Student: The target is an Acb2/Tad1 hairpin domain-containing protein from Weiservirinae. Its site is mostly helical, with nonpolar side chains among polar and charged ones.

The target sequence is: MSYATEESATEIANRFTFHPANTVARQNAHEGVRTACRELARYFDEHLPPGRHKALALTSLEEAMHWANAAIACQDGNPVQPQPTEEQLQRPLRPGQPITLAEIQARARQRRAEKGEQQG

The starting design, a 69-residue minibinder, is: SPIEAQNARYRRIAAEIRRMRASVRDNYDIVINDYPDSSGDDKANLRVAKGPVSAIYEAGARIVESLIQ

Here is the predicted structure of the unmutated complex.
Amino acid sequence: MSYATEESATEIANRFTFHPANTVARQNAHEGVRTACRELARYFDEHLPPGRHKALALTSLEEAMHWANAAIACQDGNPVQPQPTEEQLQRPLRPGQPITLAEIQARARQRRAEKGEQQG
Amino acid sequence: SPIEAQNARYRRIAAEIRRMRASVRDNYDIVINDYPDSSGDDKANLRVAKGPVSAIYEAGARIVESLIQ
Repeated sequence: MSYATEESATEIANRFTFHPANTVARQNAHEGVRTACRELARYFDEHLPPGRHKALALTSLEEAMHWANAAIACQDGNPVQPQPTEEQLQRPLRPGQPITLAEIQARARQRRAEKGEQQG
Repeated sequence: SPIEAQNARYRRIAAEIRRMRASVRDNYDIVINDYPDSSGDDKANLRVAKGPVSAIYEAGARIVESLIQ
């Protein structure tokens, strides 16, 4: 029924380009933070002696993760990364050219489609 | 001596985490720069990429340093 209000919001929307692009970019940022925290937690686990110091370090790291995720959520104006267009996917990559994870995944999907999974 | 050995270990760990941070910064900048074009908001994208993930690694180093006696 009243789906809209928030929509309005658009808020999120905002940032759209549109629905899916905004959601994916925000998810990628959250996943980046989680990945970094997981790597650090594993590093703490391997290199800190067992005991209270390790436990405090891991708890402090988890708090840092929550603050970083909150910053991503509250800084809605800047975090959104649009999905690549089909035209962008057709351009050859230059050596050393940076690309996003979203573009890497999109190009991989395109290669599978060209390889004969067209039509699914 | 045992405390000094433990402190030295924590300093090495914190230094290693800061080296990881440098590597993440490079990767992070590379990832974000892939969309520099569409509207000229490259700088905004770079700021977003630098903040949260880079802050995690710096926080990790500081957490380990806080264990030093």

How are its variants judged?

Tutor: Each is compared with the baseline, the best design so far. All structures and outcomes come from computer predictions, not measurements.

Student: What does I56T/L67K do? In the binder's second helix, Ile56 contacts target Val33, Ala36, Cys37, Ala64 and Ala68, while Leu67 meets target Leu48 and His53.

Tutor: This variant ranks far worse, and the model cannot place it reliably. Polar side chains probably suit these largely nonpolar contacts poorly, though neither swap can be blamed alone.

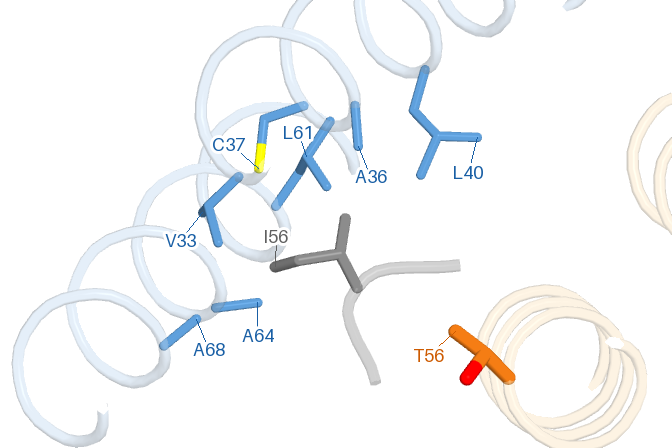
I56T on the baseline pose near target Val33, Ala36 and Cys37, with the old side chain gray, the new orange and target residues blue. Only one of the repeated predictions is pictured each time, with dashes for its possible hydrogen bonds; only those that persist from model to model count as bonds in the text.

Student: And E16I/Y35F? The binder's first-helix Glu16 rests against target Tyr43, and its loop residue Tyr35 has no stable contact.

Tutor: It is a poorer predicted binder. Its pose is uncertain, leaving no contacts to explain why.

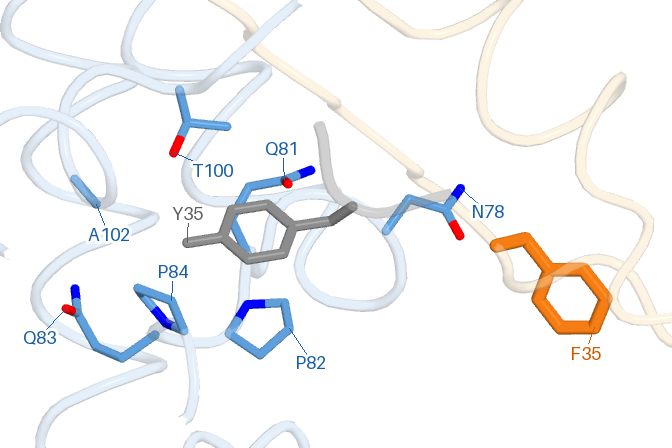
Y35F overlaid on the baseline pose near target Gln81, Pro82 and Pro84.

Student: What about I17H? That first-helix isoleucine lies against target Leu40 and Tyr43.

Tutor: It is predicted to bind far worse, with no dependable pose. Histidine's polar ring is probably a poor match for this hydrophobic patch.

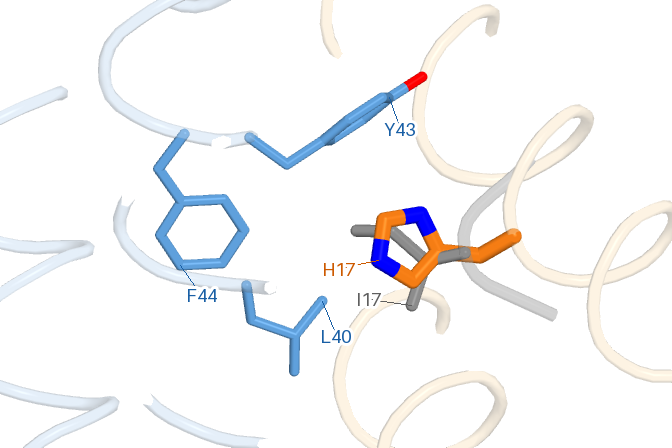
I17H on the baseline pose beside target Leu40, Tyr43 and Phe44.

Student: How does I30V/L67D fare? Binder Ile30, in the first helix, grazes target Ile99, and binder Leu67 touches target Leu48 and His53.

Tutor: The pair is computed to be strongly unfavorable, and its placement is unclear. Both variants that put a charge at position 67 suffer, suggesting a nonpolar preference, but each includes another swap.

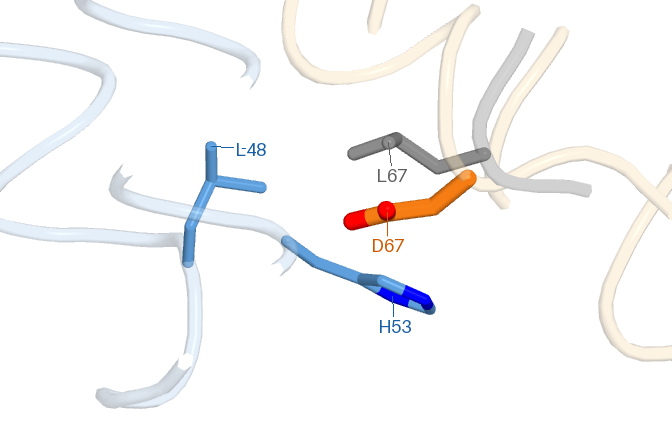
L67D superimposed on the baseline pose by target Leu48 and His53.

Student: What if E16L alone replaces the glutamate beside target Tyr43?

Tutor: That ranks worse, without a trustworthy pose. Together with the isoleucine variant, it suggests that this position prefers a polar or charged side chain despite its aromatic neighbor.

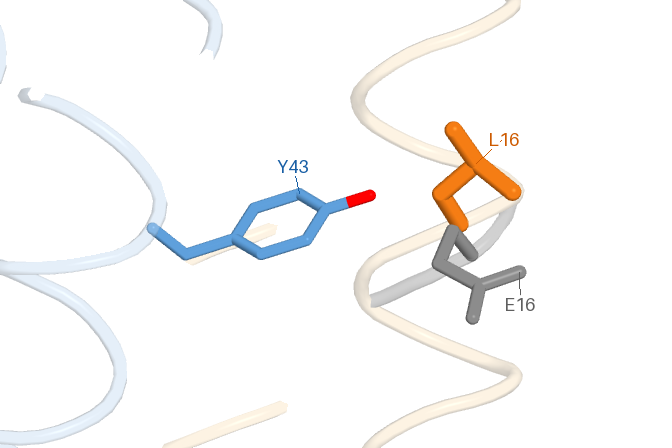
E16L next to target Tyr43.

Student: And I17L/D34W? Binder Ile17 contacts target Leu40 and Tyr43, while Asp34, farther along the same helix, has no regular partner.

Tutor: By the model, it is less likely to bind, and no clear pose emerges. Position 17 may need isoleucine's shape as well as its hydrophobicity, although the tryptophan could be responsible.

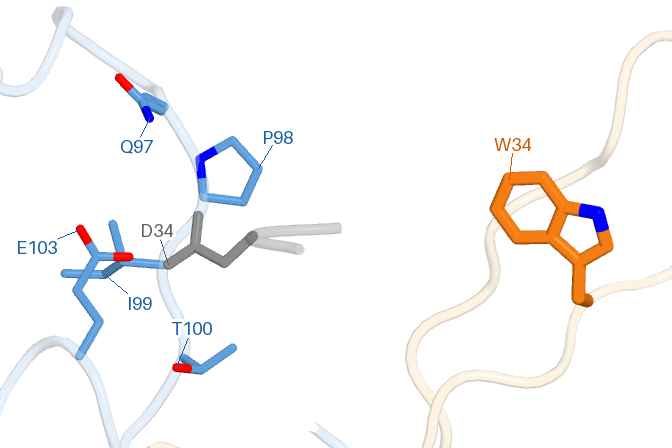
D34W on the baseline pose near target Pro98, Ile99 and Glu103.

Student: What happens with I30W/V48F? Binder Ile30 only brushes target Ile99, and Val48, in the binder's second helix, makes no lasting contact.

Tutor: It is a far better predicted binder and becomes the baseline. Trp30 rests on target Ile99, and Phe48 reaches target Ala25, Arg26, Ala29 and Gln75. The pose shifts: binder Asn27 meets target Ala108 and hydrogen-bonds to Arg111, while binder Tyr28 gains target Leu101. The large rings plausibly fill space that smaller side chains leave open, though their contributions cannot be separated.

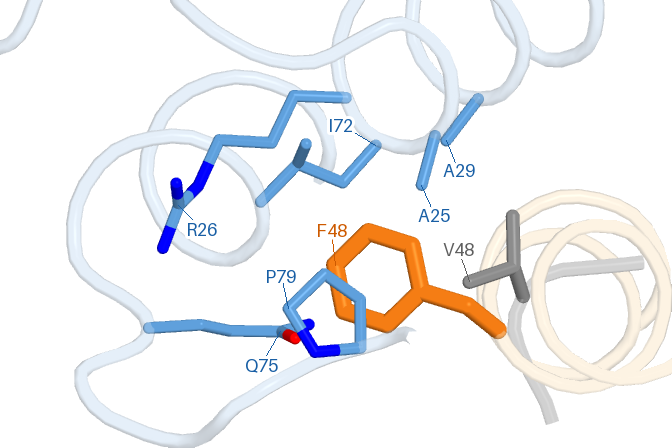
V48F, with the old binder laid onto the new pose, near target Ala25, Arg26, Ala29 and Gln75.

Student: How about Y35N/N45W? Binder Tyr35 now touches target Gly96, Gln97 and Ile99, hydrogen-bonding to the Gln97 backbone. The binder's second-helix Asn45 touches target Ala25.

Tutor: This ranks far worse. Asn35 has no stable contact, while Trp45 covers target Ala25, Asn28 and Ala29. The binder moves, its Asn27 losing target Ala108 and Arg111, and its Tyr28 losing Ile104. Tryptophan's bulk may drive that movement, with losses outweighing the contacts gained.

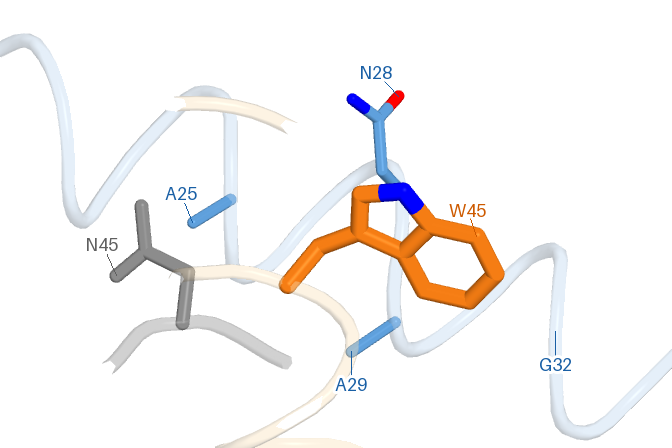
N45W, with the old binder laid onto the new pose, beside target Ala25, Asn28 and Ala29.

Student: And Y28I/F48M? The binder's first-helix Tyr28 contacts target Leu101 and Ile104, and its Phe48 spans target Ala25, Arg26, Ala29 and Gln75.

Tutor: Binding is predicted to be much worse. Ile28 keeps only target Ile104, and Met48 only target Ala25. Binder Val31 also loses target Ile99. Broad aromatic rings seem to cover these surfaces more fully.

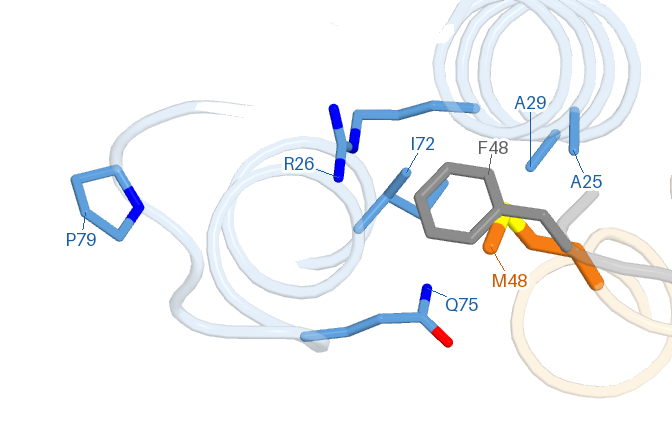
F48M among target Ala25, Arg26, Ala29 and Gln75.

Student: What about D41E/D42Q? Neither aspartate, early in the binder's second helix, consistently touches the target.

Tutor: The pair is computed to be favorable, so both swaps join the baseline. Glu41 meets target Pro82 and Pro84, while Gln42 touches target Pro98 and hydrogen-bonds to the Ile99 backbone. Binder Val31 loses target Ile99, but the longer side chains' reach toward the target's loops probably compensates.

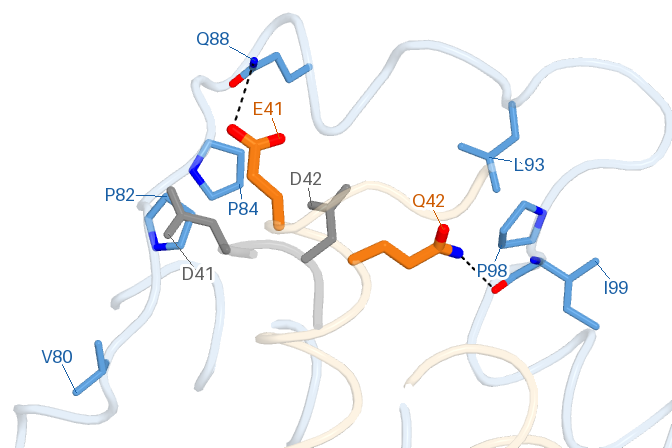
D41E/D42Q near target Pro82, Pro84, Pro98 and Ile99.

Student: What does A49V do? This second-helix alanine sits against target Ala29 and Leu101.

Tutor: It ranks worse. Val49 touches target Asn28 and Ala29 but no longer Leu101, so a branched side chain may fit this tight spot awkwardly.

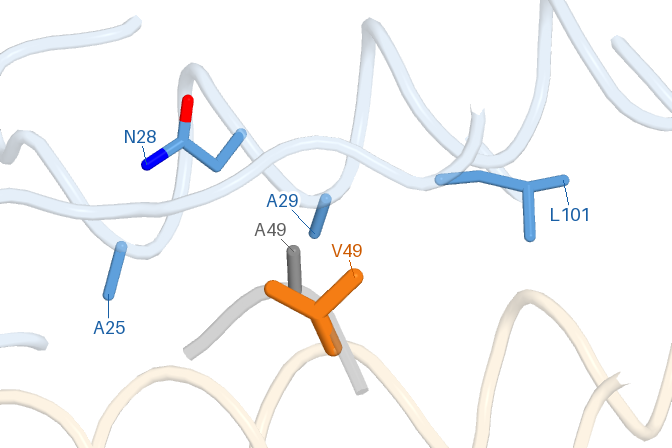
A49V beside target Asn28, Ala29 and Leu101.

Student: And Y28F/Y57Q? Binder Tyr28 touches target Leu101. Tyr57, in the binder's second helix, contacts target Ala36, Glu39 and Leu40, with a hydrogen bond to Glu39.

Tutor: The model makes it much less likely to bind and finds no reliable pose. Losing Tyr57's ring and hydrogen bond is a plausible cause, though Tyr28's hydroxyl could matter too.

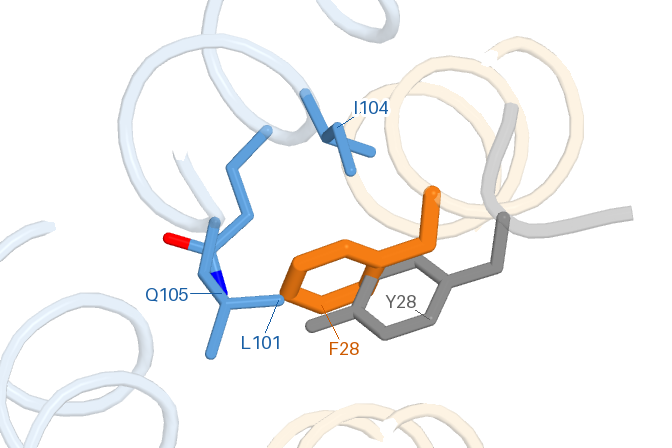
Y28F on the baseline pose near target Leu101, Ile104 and Gln105.

Student: How does I63K fare? That second-helix isoleucine nestles among target Phe44, Ala57, Ser60 and Leu61.

Tutor: It is a far poorer predicted binder. Lys63 touches target Leu56, Ala57 and Ser60, giving up Phe44 and Leu61. Its charge probably keeps it out of the hydrophobic pocket.

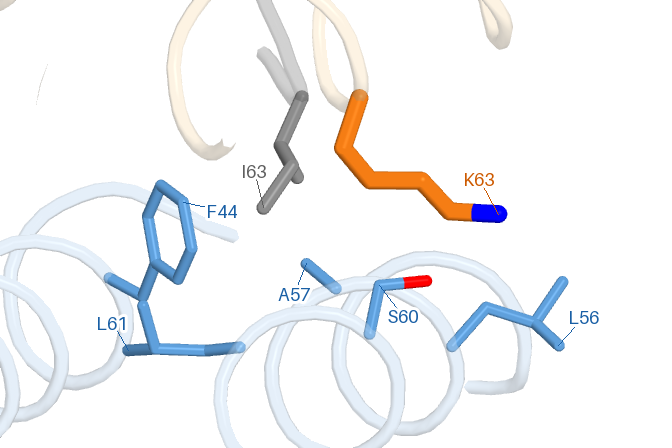
I63K among target Phe44, Leu56, Ala57, Ser60 and Leu61.

Student: What about D37Y/G60I? The binder's loop residue Asp37 skims target Gln97 and Pro98, and its second-helix Gly60 lightly touches target Leu40 and Phe44.

Tutor: It ranks far worse and cannot be placed with confidence. Glycine may let the helices approach closely where isoleucine would clash, but that swap is not isolated.

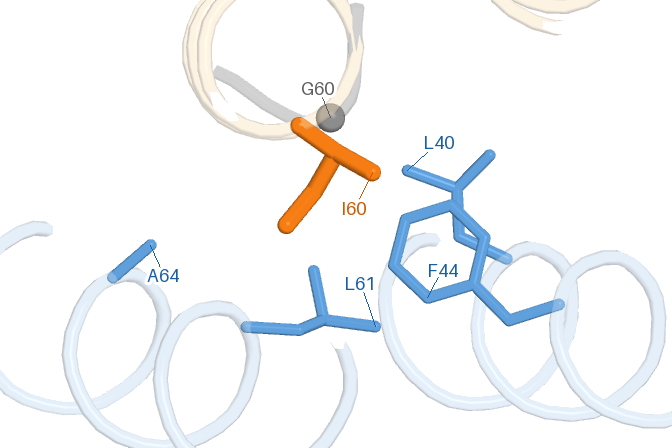
G60I overlaid on the baseline pose by target Leu40, Phe44, Leu61 and Ala64.

Student: And F48R? Binder Phe48 currently contacts target Ala25, Arg26, Ala29, Gln75 and Pro79.

Tutor: The swap is computed to be unfavorable. Arg48 leaves that patch and touches only target Asn78. As with methionine, losing the ring's broad packing is the likely cost.

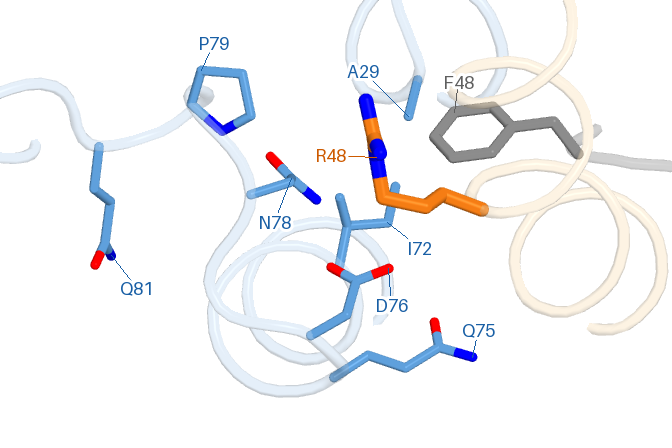
F48R near target Ala29, Gln75, Asn78 and Pro79.

Student: What happens with Y35L? In this baseline, binder Tyr35 only grazes target Gly96 and Gln97.

Tutor: It is predicted to bind better and is kept. Leu35 has no stable target contact. Elsewhere, binder Ala49 gains target Asn28, and binder Leu46 loses target Leu101. These contacts do not clearly explain the improvement.

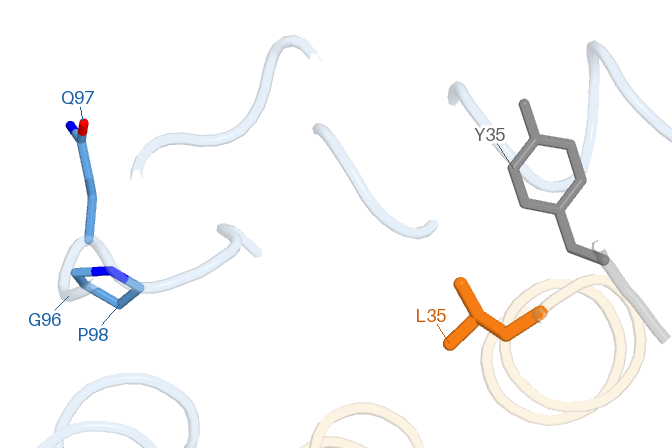
Y35L beside target Gly96, Gln97 and Pro98.

Student: Which design is best overall?

Tutor: The one carrying I30W/Y35L/D41E/D42Q/V48F, which ranks far better than the start and has a confidently predicted interface.

Its sequence is: SPIEAQNARYRRIAAEIRRMRASVRDNYDWVINDLPDSSGEQKANLRFAKGPVSAIYEAGARIVESLIQ

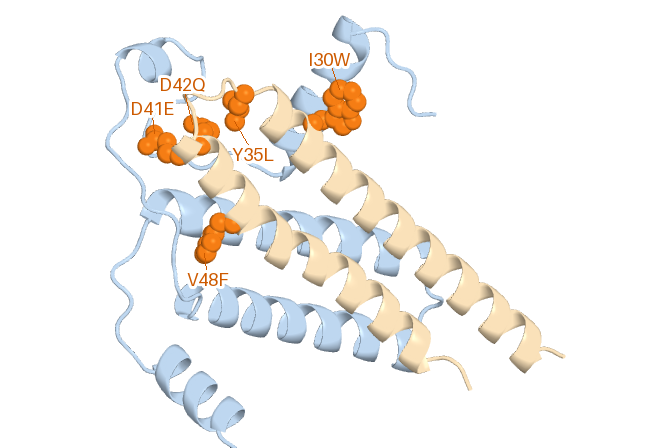
The whole final complex, with the target pale blue, the binder pale orange and side chains that differ from the start as orange spheres.

Student: So what does this target want from a binder?

Tutor: The predictions favor a hydrophobic face built from binder Ile17, Ile56, Ile63 and Leu67, set against the target surface around Val33, Leu40, Phe44 and His53. Binder Tyr57 adds packing and a hydrogen bond to target Glu39. Of these positions, single swaps support 17 and 63 most directly.

They also favor extending that face with aromatic rings: binder Phe48 against target Ala25, Arg26 and Ala29, binder Tyr28 against target Leu101 and Ile104, and binder Trp30, which ends up on target Ala108. Glutamate and glutamine are favored as a pair at binder positions 41 and 42, although their loop contacts do not persist in the final model, and leucine is preferred to tyrosine at 35.

They argue against polar or charged residues in the binder's hydrophobic face, nonpolar replacements for its Glu16, removing its ring at 48, and extra bulk at 49 and possibly at 45 and 60.